# Substitutions in a nanobody against a DUF3343 protein

The target is a DUF3343 domain-containing protein from a Syntrophomonadaceae bacterium.

Target sequence: MNNQADGDIGSLIKLREYGVVTFMSTSSALKAERVMKAAERTFLVIPTPREISTSCGLSLKVVPEDINEFCQILREGGVDIDGVYHLSKDGRKTEVNRLNV

Starting nanobody, numbered sequentially: QVQLQESGGGLVQAGGSLRLSCAASGTTISNLLVGWYRQAPGKEREFVAAIQITDFTYYADSVKGRFTISRDNAKNTVYLQMNSLKPEDTAVYYCAVDNFDTGSFDSTEYWGQGTQVTVSS

Folding the sequences together gives this model.
């Protein structure tokens, strides 16, 4: 089986349709980074997209298929999630849907 | 207005080392995701390494343990230290940034021009 590990983060970087998890504070976002790293999951720390209203400037970007598992791991790790969103960027437009996860 | 300039490529013997630089202008790289990619003739461009805005780093399995990505914010420059080079590392290396500017309408990738690395056996 060809492991796509060297392409996993590269593919995530380029995704125009993705999940965004927001946090109550910078410390929560940094804790989330540590928790997901320990769980060996693929994610990016990004500046919170302008289209999302939040008090914290850092968020996590994940592939859409991983959103539910990502949230479960974060909650089990004691991380307070502010919101979960699905973003779709199509040229000039960004569609943002808040998810009930 | 964002410009990336790679440098540091060249010809090196197998087992040797090179340090690539990616100097940025028109933006501050401390707020960006910066990555290195490479493309060998006849192959698709592949991910090599990336450094997040939190300084957390990622590496392709093929380079892990041999390559180190780092950032010097004072010089607005990202580096790729390549050790124990192999002929299979021969490629044009590109740096790229994803500008997750929260004030923009989409994420925009910017790419450098590339720098050739050739590793002879």
């Amino acid at each position: 089986m060809n492991n796509q590990a060297d392409g996993d983060i590269g593919s995530l970087i380029k995704l125009r349709e993705y999940g965004v998890v927001t946090f109550m504070s910078t410390s929560s976002a940094l804790k989330a980074e540590r928790v997901m790293k320990a769980a060996e999951r693929t994610f990016l720390v990004i500046p919170t997209p302008r289209e999302i209203s939040t008090s914290c400037g850092l968020s996590l970007k994940v592939v859409p298929e991983d959103i539910n598992e990502f949230c479960q791991i974060l909650r089990e790790g004691g991380v307070d999630i502010d919101g979960v969103y699905h973003l779709s960027k199509d040229g000039r437009k960004t569609e943002v849907n808040r998810l009930n996860v | 207005q964002v410009q990336l300039q790679e440098s540091g490529g060249g010809l090196v013997q197998a087992g040797g080392s090179l340090r690539l630089s990616c100097a940025a202008s028109g933006t501050t790289i401390s707020n960006l995701l910066v990555g290195w990619y490479r493309q060998a003739p006849g192959k698709e461009r592949e991910f090599v390494a990336a450094i997040q805005i939190t300084d957390f780093t990622y590496y392709a399995d093929s380079v892990k343990g041999r390559f180190t990505i780092s950032r010097d914010n004072a010089k607005n420059t990202v580096y790729l230290q390549m050790n124990s080079l192999k002929p299979e590392d021969t490629a044009v290396y590109y740096c790229a940034v994803d500008n997750f500017d929260t004030g923009s309408f989409d994420s925009t990738e910017y790419w450098g021009q590339g720098t050739q690395v050739t590793v002879s056996s």

Binding has not been measured; every structure and outcome here is a computer prediction.

## Candidate 1: p.Phe100Ile, p.Thr102Val

In the nanobody's CDR3, Phe100 rests against the target's Ile46 and Pro47, and Thr102 against its Pro47 and Pro49. Replacing both is expected to reduce affinity, so the starting design remains the parent sequence. The model cannot place the variant reliably. Isoleucine may cover this nonpolar stretch less well than a flat ring, though either substitution could be responsible.

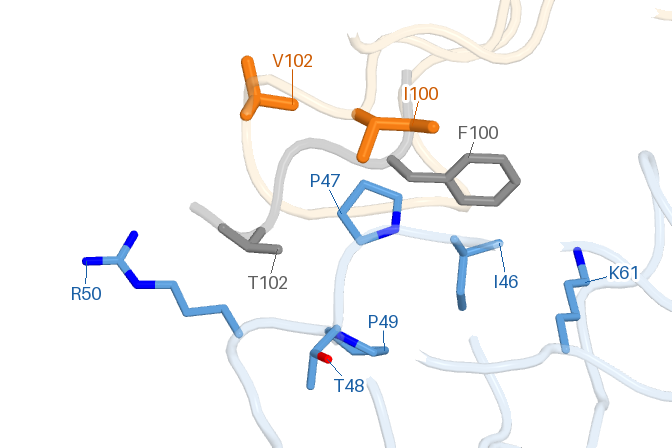
p.Phe100Ile and p.Thr102Val overlaid on the earlier pose near target Ile46, Pro47 and Pro49, with old side chains gray, new ones orange and target residues blue. Each close-up shows one of several predicted models, with close polar atoms joined by dashes; the discussion ignores those that don't recur across predictions.

## Candidate 2: p.Phe56Ser, p.Asp98Phe

Phe56 in CDR2 touches the target's Glu33, Lys37 and Phe43, while Asp98 in CDR3 lies against target Ile13. Predicted affinity rises, and this becomes the parent sequence. Ser56 hydrogen-bonds to Glu33, and both Phe98 and the nanobody's Phe100 contact Ile13, although its Tyr58 loses a hydrogen bond to the Phe43 backbone. Each substitution plausibly suits its surroundings, putting a hydroxyl beside a charge and a ring beside a hydrocarbon, but neither is tested alone.

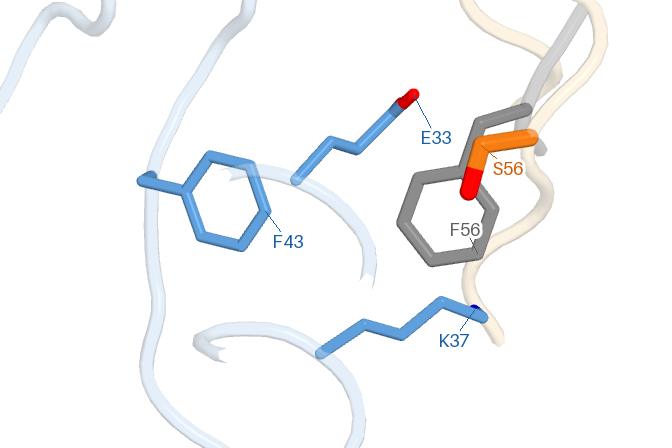
p.Phe56Ser beside target Glu33, Lys37 and Phe43.

## Candidate 3: p.Gln52Ile, p.Asp106Phe

Gln52 in CDR2 touches target Leu44 and hydrogen-bonds to the backbone of target Val45. Asp106 in CDR3 forms a salt bridge with target Arg16. The calculation disfavors the pair, and it is dropped. No dependable pose emerges, perhaps because neither hydrophobic replacement can make the polar interaction of the original.

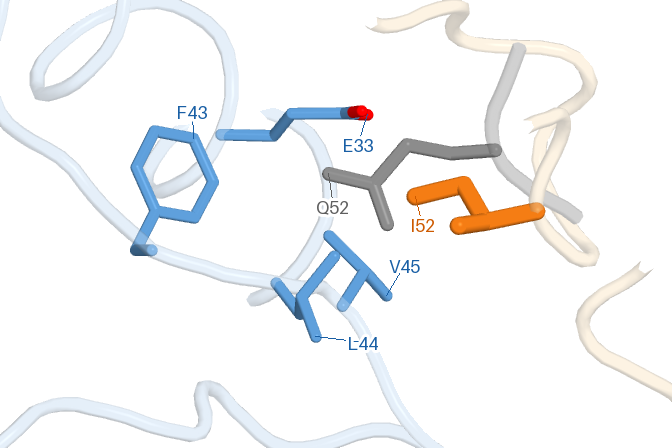
p.Gln52Ile near target Phe43, Leu44 and Val45.

## Candidate 4: p.Phe98Ala, p.Thr102Ile, p.Asp106Asn

These CDR3 residues meet the target at Ile13 (Phe98), Pro47 and Pro49 (Thr102), and Arg16 (Asp106). By the model, the variant is less likely to bind, so the parent sequence stays. Its placement is uncertain. Alanine offers Ile13 much less surface and asparagine has no charge for Arg16, but the three effects cannot be separated.

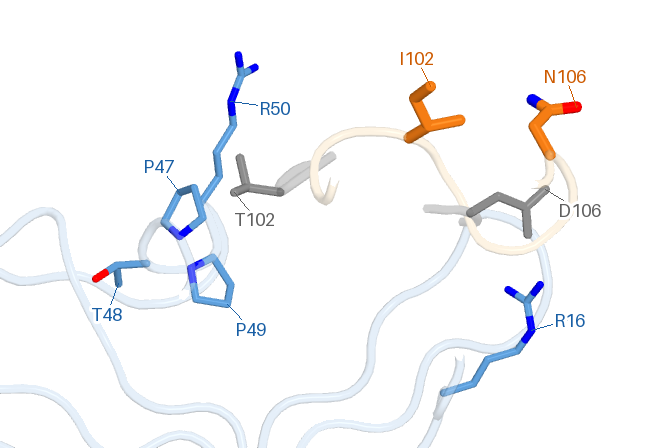
p.Thr102Ile and p.Asp106Asn overlaid on the earlier pose near target Arg16, Pro47 and Pro49.

## Candidate 5: p.Phe105Ser, p.Asp106Ser

Phe105 in CDR3 leans on the target's Arg16, Asp90 and Gly91, next to the bridge from Asp106 to Arg16. Computed binding is about the same, and the serines are not adopted. Neither holds a steady contact, and the nanobody's Phe100 leaves target Ile13. These interactions seem dispensable, which weakens the lost bridge as an explanation for candidates 3 and 4.

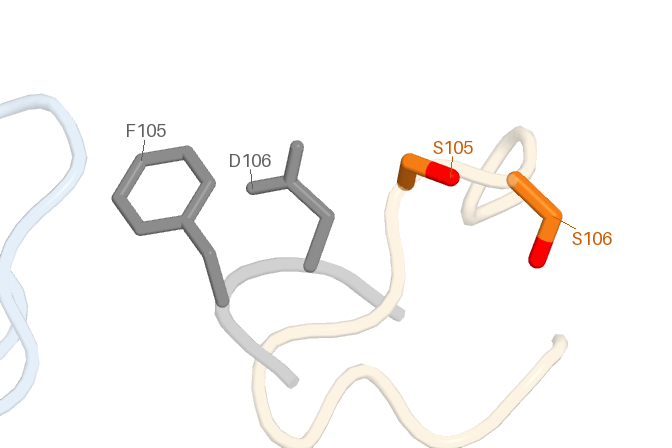
p.Phe105Ser and p.Asp106Ser, with the old binder overlaid on the new pose and no target residue close enough to draw.

## Candidate 6: p.Ser56Arg, p.Phe105Leu

Ser56 hydrogen-bonds to target Glu33, and Phe105 touches target Arg16, Asp90 and Gly91. Predicted affinity hardly moves, leaving the parent sequence in place. Arg56 contacts the target's Phe43 and its like-charged Lys37, while Leu105 finds no lasting partner. The Arg16 bridge goes, but the nanobody's Phe100, Asp101 and Thr102 gain contacts with target Lys61, Arg50 and Glu51, respectively. Gains and losses may cancel.

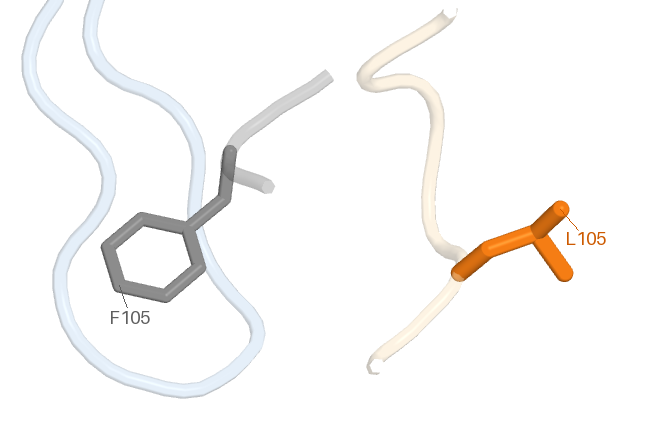
p.Phe105Leu, with the old binder overlaid on the new pose and no target residue within drawing range.

## Candidate 7: p.Gly103Asp, p.Phe105Asp, p.Ser107Trp

In CDR3, Gly103 grazes target Arg50 and Glu51, Phe105 sits against target Arg16, Asp90 and Gly91, and Ser107 just reaches target Ile13. Computed binding goes up sharply, making this the parent sequence.

Asp103 forms a salt bridge with Arg50. Asp105 hydrogen-bonds to target Thr94, despite lying near the negative Glu51. Trp107 spreads over the target's Ile13, Leu44 and Ile46 and hydrogen-bonds to the Ile13 backbone. The unchanged Asp106 now pairs with target Lys89. Matched charges and a covered hydrophobic patch probably share the credit.

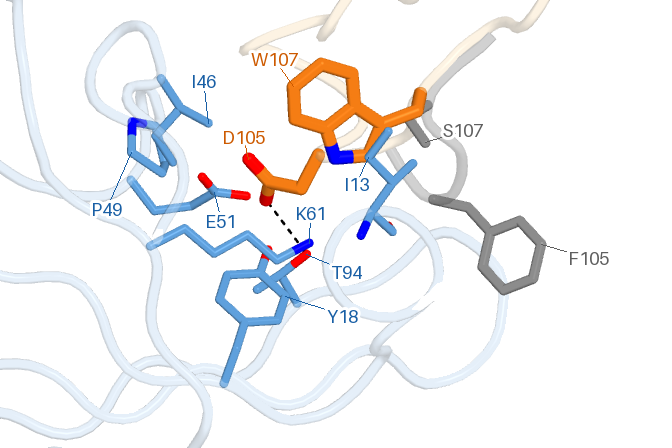
p.Phe105Asp and p.Ser107Trp near target Ile13, Ile46, Glu51 and Thr94, with the old binder overlaid on the new pose.

## Candidate 8: p.Ser56His, p.Phe100Ile

Ser56 now hydrogen-bonds to target Lys37, and Phe100 spans target Ile46, Pro47 and Pro49. The pair is expected to reduce affinity greatly and is discarded. The pose shifts: His56 touches target Glu33 and Lys37 without that bond, Ile100 misses Pro49, and the nanobody's Ile53 loses Ile46 and Pro47. As in candidate 1, isoleucine may be a poor stand-in for the ring, although histidine could also contribute.

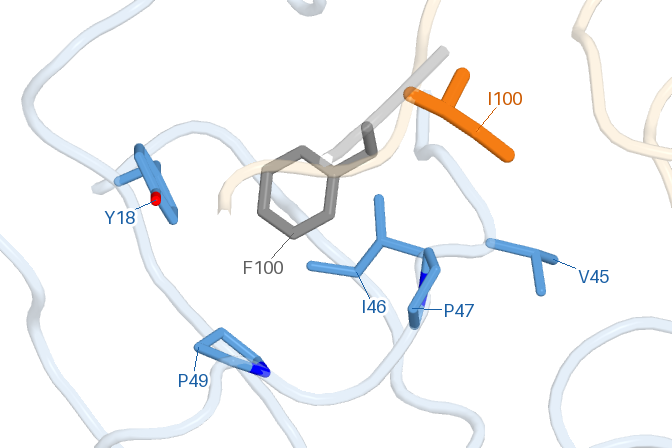
p.Phe100Ile beside target Ile46, Pro47 and Pro49.

## Candidate 9: p.Gln52Val, p.Phe100Ala, p.Asp106Glu

Gln52 touches target Val45 and hydrogen-bonds to the target's Phe43 backbone. Phe100 covers target Ile46, Pro47 and Pro49, and Asp106 pairs with target Lys89. Predicted affinity falls steeply, and the parent sequence is kept. The model finds no convincing arrangement. Since glutamate preserves the charge, the lost amide and ring are the likelier causes.

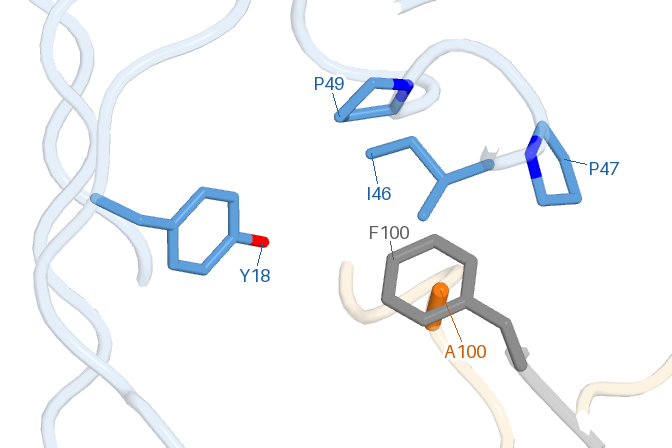
p.Phe100Ala near target Ile46, Pro47 and Pro49.

## Candidate 10: p.Ser56Gly, p.Thr102Pro, p.Trp107Val

Ser56 bonds to target Lys37. Thr102 touches target Pro47 and Pro49 and shares a backbone hydrogen bond with target Arg50, while Trp107 covers target Ile13, Leu44 and Ile46. This combination is strongly disfavored by the calculation and set aside. Gly56 bonds to target Glu33 through its backbone, Pro102 only skims the Arg50 loop, and Val107 keeps just Ile13. The nanobody's Asp105 also leaves target Thr94. Loosening several places at once may explain the drop.

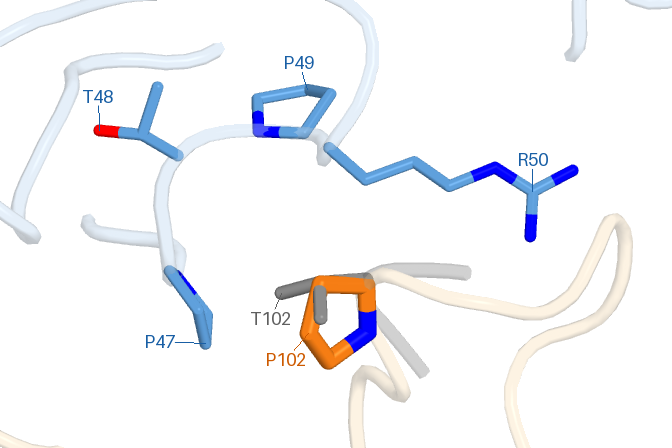
p.Thr102Pro beside target Pro47, Thr48, Pro49 and Arg50.

## Candidate 11: p.Thr54Tyr, p.Asp103Glu, p.Trp107Ser

Thr54 in CDR2 nestles among target Leu30, Glu33 and Val45, hydrogen-bonding to Glu33. Asp103 pairs with target Arg50, and Trp107 covers the target's Ile13 patch. The model makes this variant much less likely to bind, and it goes no further. In a shifted pose, Tyr54 touches target Leu58 instead, Glu103 keeps the bridge but nears the negative target Glu51, and Ser107 has no stable contact. Tyrosine may be too bulky for the threonine's niche, with the lost tryptophan possibly adding to the cost.

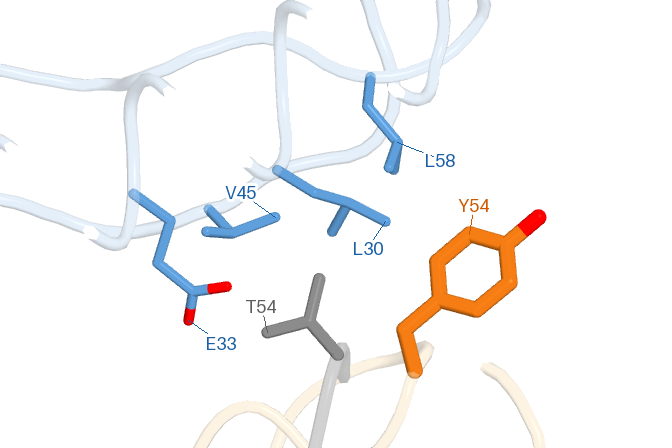
p.Thr54Tyr among target Leu30, Glu33, Val45 and Leu58.

## Candidate 12: p.Asp105Thr, p.Trp107Val

Asp105 hydrogen-bonds to target Thr94 near Glu51, and Trp107 lies across target Ile13, Leu44 and Ile46. Computed binding goes down, so the parent sequence stands. Thr105 meets target Tyr18 and Lys89, and Val107 reaches only Ile13. The nanobody's Phe100 trades target Pro47 and Pro49 for Ile13 and Leu44, suggesting that it fills vacated space at the expense of its own site.

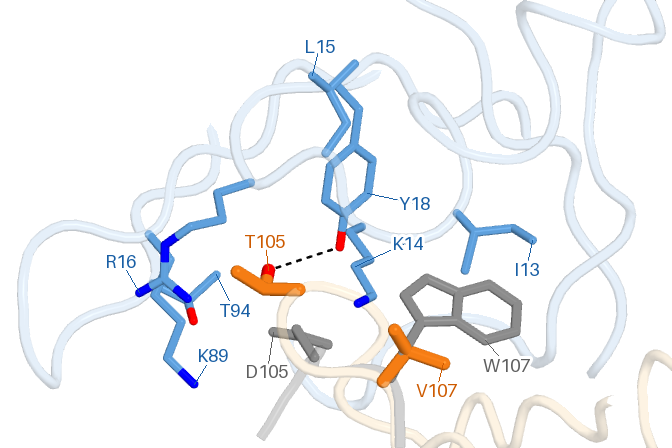
p.Asp105Thr and p.Trp107Val near target Ile13, Tyr18, Lys89 and Thr94.

## Candidate 13: p.Ser56Gly, p.Ser104Ile

Ser56 hydrogen-bonds to target Lys37, and the backbone of Ser104 in CDR3 bonds to target Lys89. Predicted affinity falls a long way, and neither substitution is kept. Gly56 scarcely reaches target Glu33, Ile104 has no persistent partner, and the nanobody's Thr102 and Asp103 lose contacts with target Arg50. Glycine at 56 also appears in candidate 10, making it a suspect, though isoleucine might disturb CDR3.

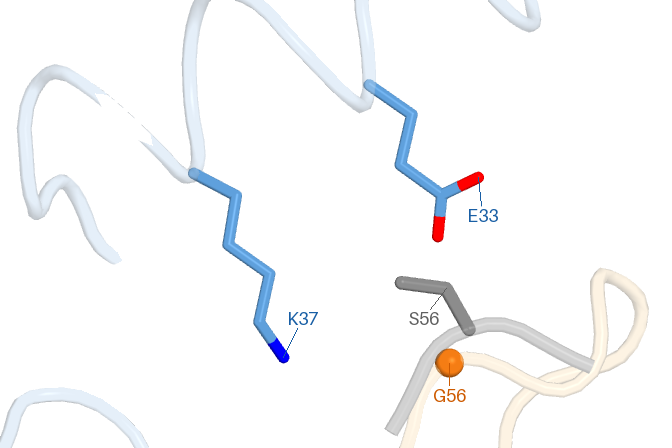
p.Ser56Gly near target Glu33 and Lys37.

## Candidate 14: p.Thr102Pro, p.Ser104Thr

Thr102 rests on target Pro47 and Pro49. Its backbone bonds to target Arg50, and that of Ser104 to target Lys89. The pair is expected to enhance affinity and becomes the parent sequence. Pro102 preserves the threonine's contacts, while Thr104 merely brushes Lys89, so contacts do not explain the gain. A stiffer loop is one possibility. The result suggests that proline alone does not account for candidate 10.

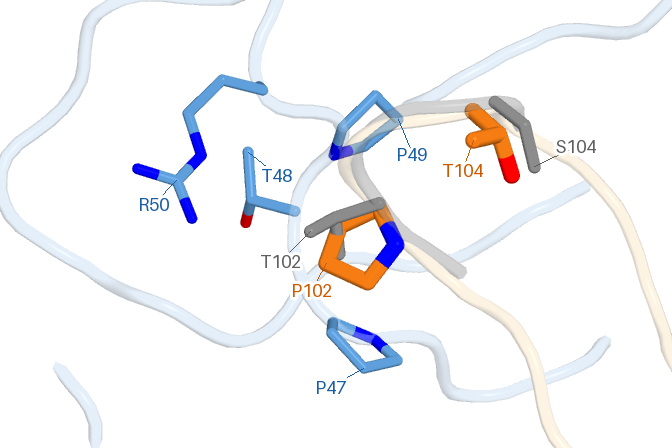
p.Thr102Pro and p.Ser104Thr by the target stretch from Pro47 to Arg50.

## Candidate 15: p.Ile29Val, p.Thr108Tyr

Neither Ile29 in CDR1 nor Thr108 in CDR3 consistently touches the target. The calculation disfavors replacing them, and the parent sequence is retained. The new residues make no steady contacts either, so any cause is probably indirect, such as altered loop support.

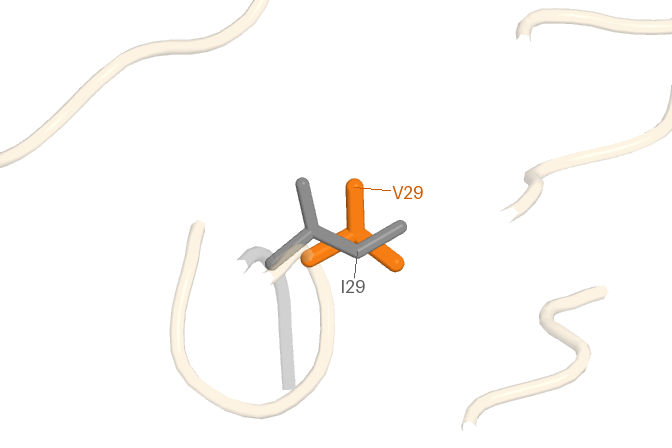
p.Ile29Val, with no target residue near enough to draw.

## Candidate 16: p.Asp105Val, p.Trp107Val

Asp105 bonds to target Thr94 near Glu51, and Trp107 covers target Ile13, Leu44 and Ile46. Computed binding is essentially level, and the parent sequence stays. Val105 contacts target Leu87, Val107 only grazes Ile13, and the nanobody's Phe100 and Pro102 lose target Pro49. The new hydrophobic contact and relief from Glu51 repulsion may offset those losses, so tryptophan does not look indispensable.

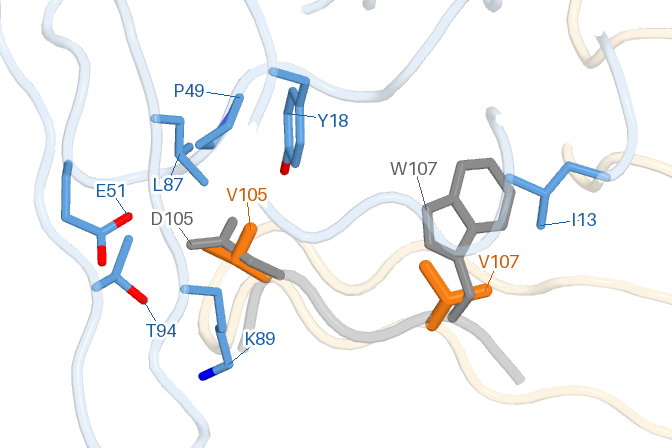
p.Asp105Val and p.Trp107Val near target Ile13, Glu51, Leu87 and Thr94.

## What the target wants from a binder

The best design is candidate 14, which also carries the substitutions of candidates 2 and 7. It has a confidently modelled interface and far higher predicted affinity than the start.

Final sequence: QVQLQESGGGLVQAGGSLRLSCAASGTTISNLLVGWYRQAPGKEREFVAAIQITDSTYYADSVKGRFTISRDNAKNTVYLQMNSLKPEDTAVYYCAVFNFDPDTDDWTEYWGQGTQVTVSS

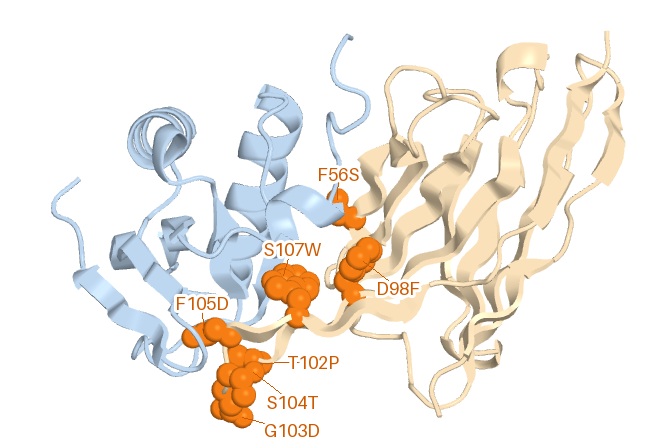
The final complex, with the target pale blue, the binder pale orange and side chains that differ from the start as orange spheres.

The predictions favor hydrophobic cover for the target's Ile13, Leu44, Ile46, Pro47 and Pro49. The nanobody supplies it with Ile53, the aromatic Phe98, Phe100 and Trp107, and a compact Pro102. Every candidate that shrinks Phe100 fares worse, whereas valine at 107 is tolerated in one setting.

Around that surface, they favor polar partners: Gln52 by the target's Val45 strand, small hydroxyl-bearing Thr54 and Ser56 by its Glu33 and Lys37, and Asp103 and Asp106 opposite its Arg50 and Lys89. Position 105 appears more permissive.

The nanobody substitutions to avoid, judging only from combinations, are aliphatic residues at 52, a bulky ring at 54, glycine at 56 and smaller side chains at 100.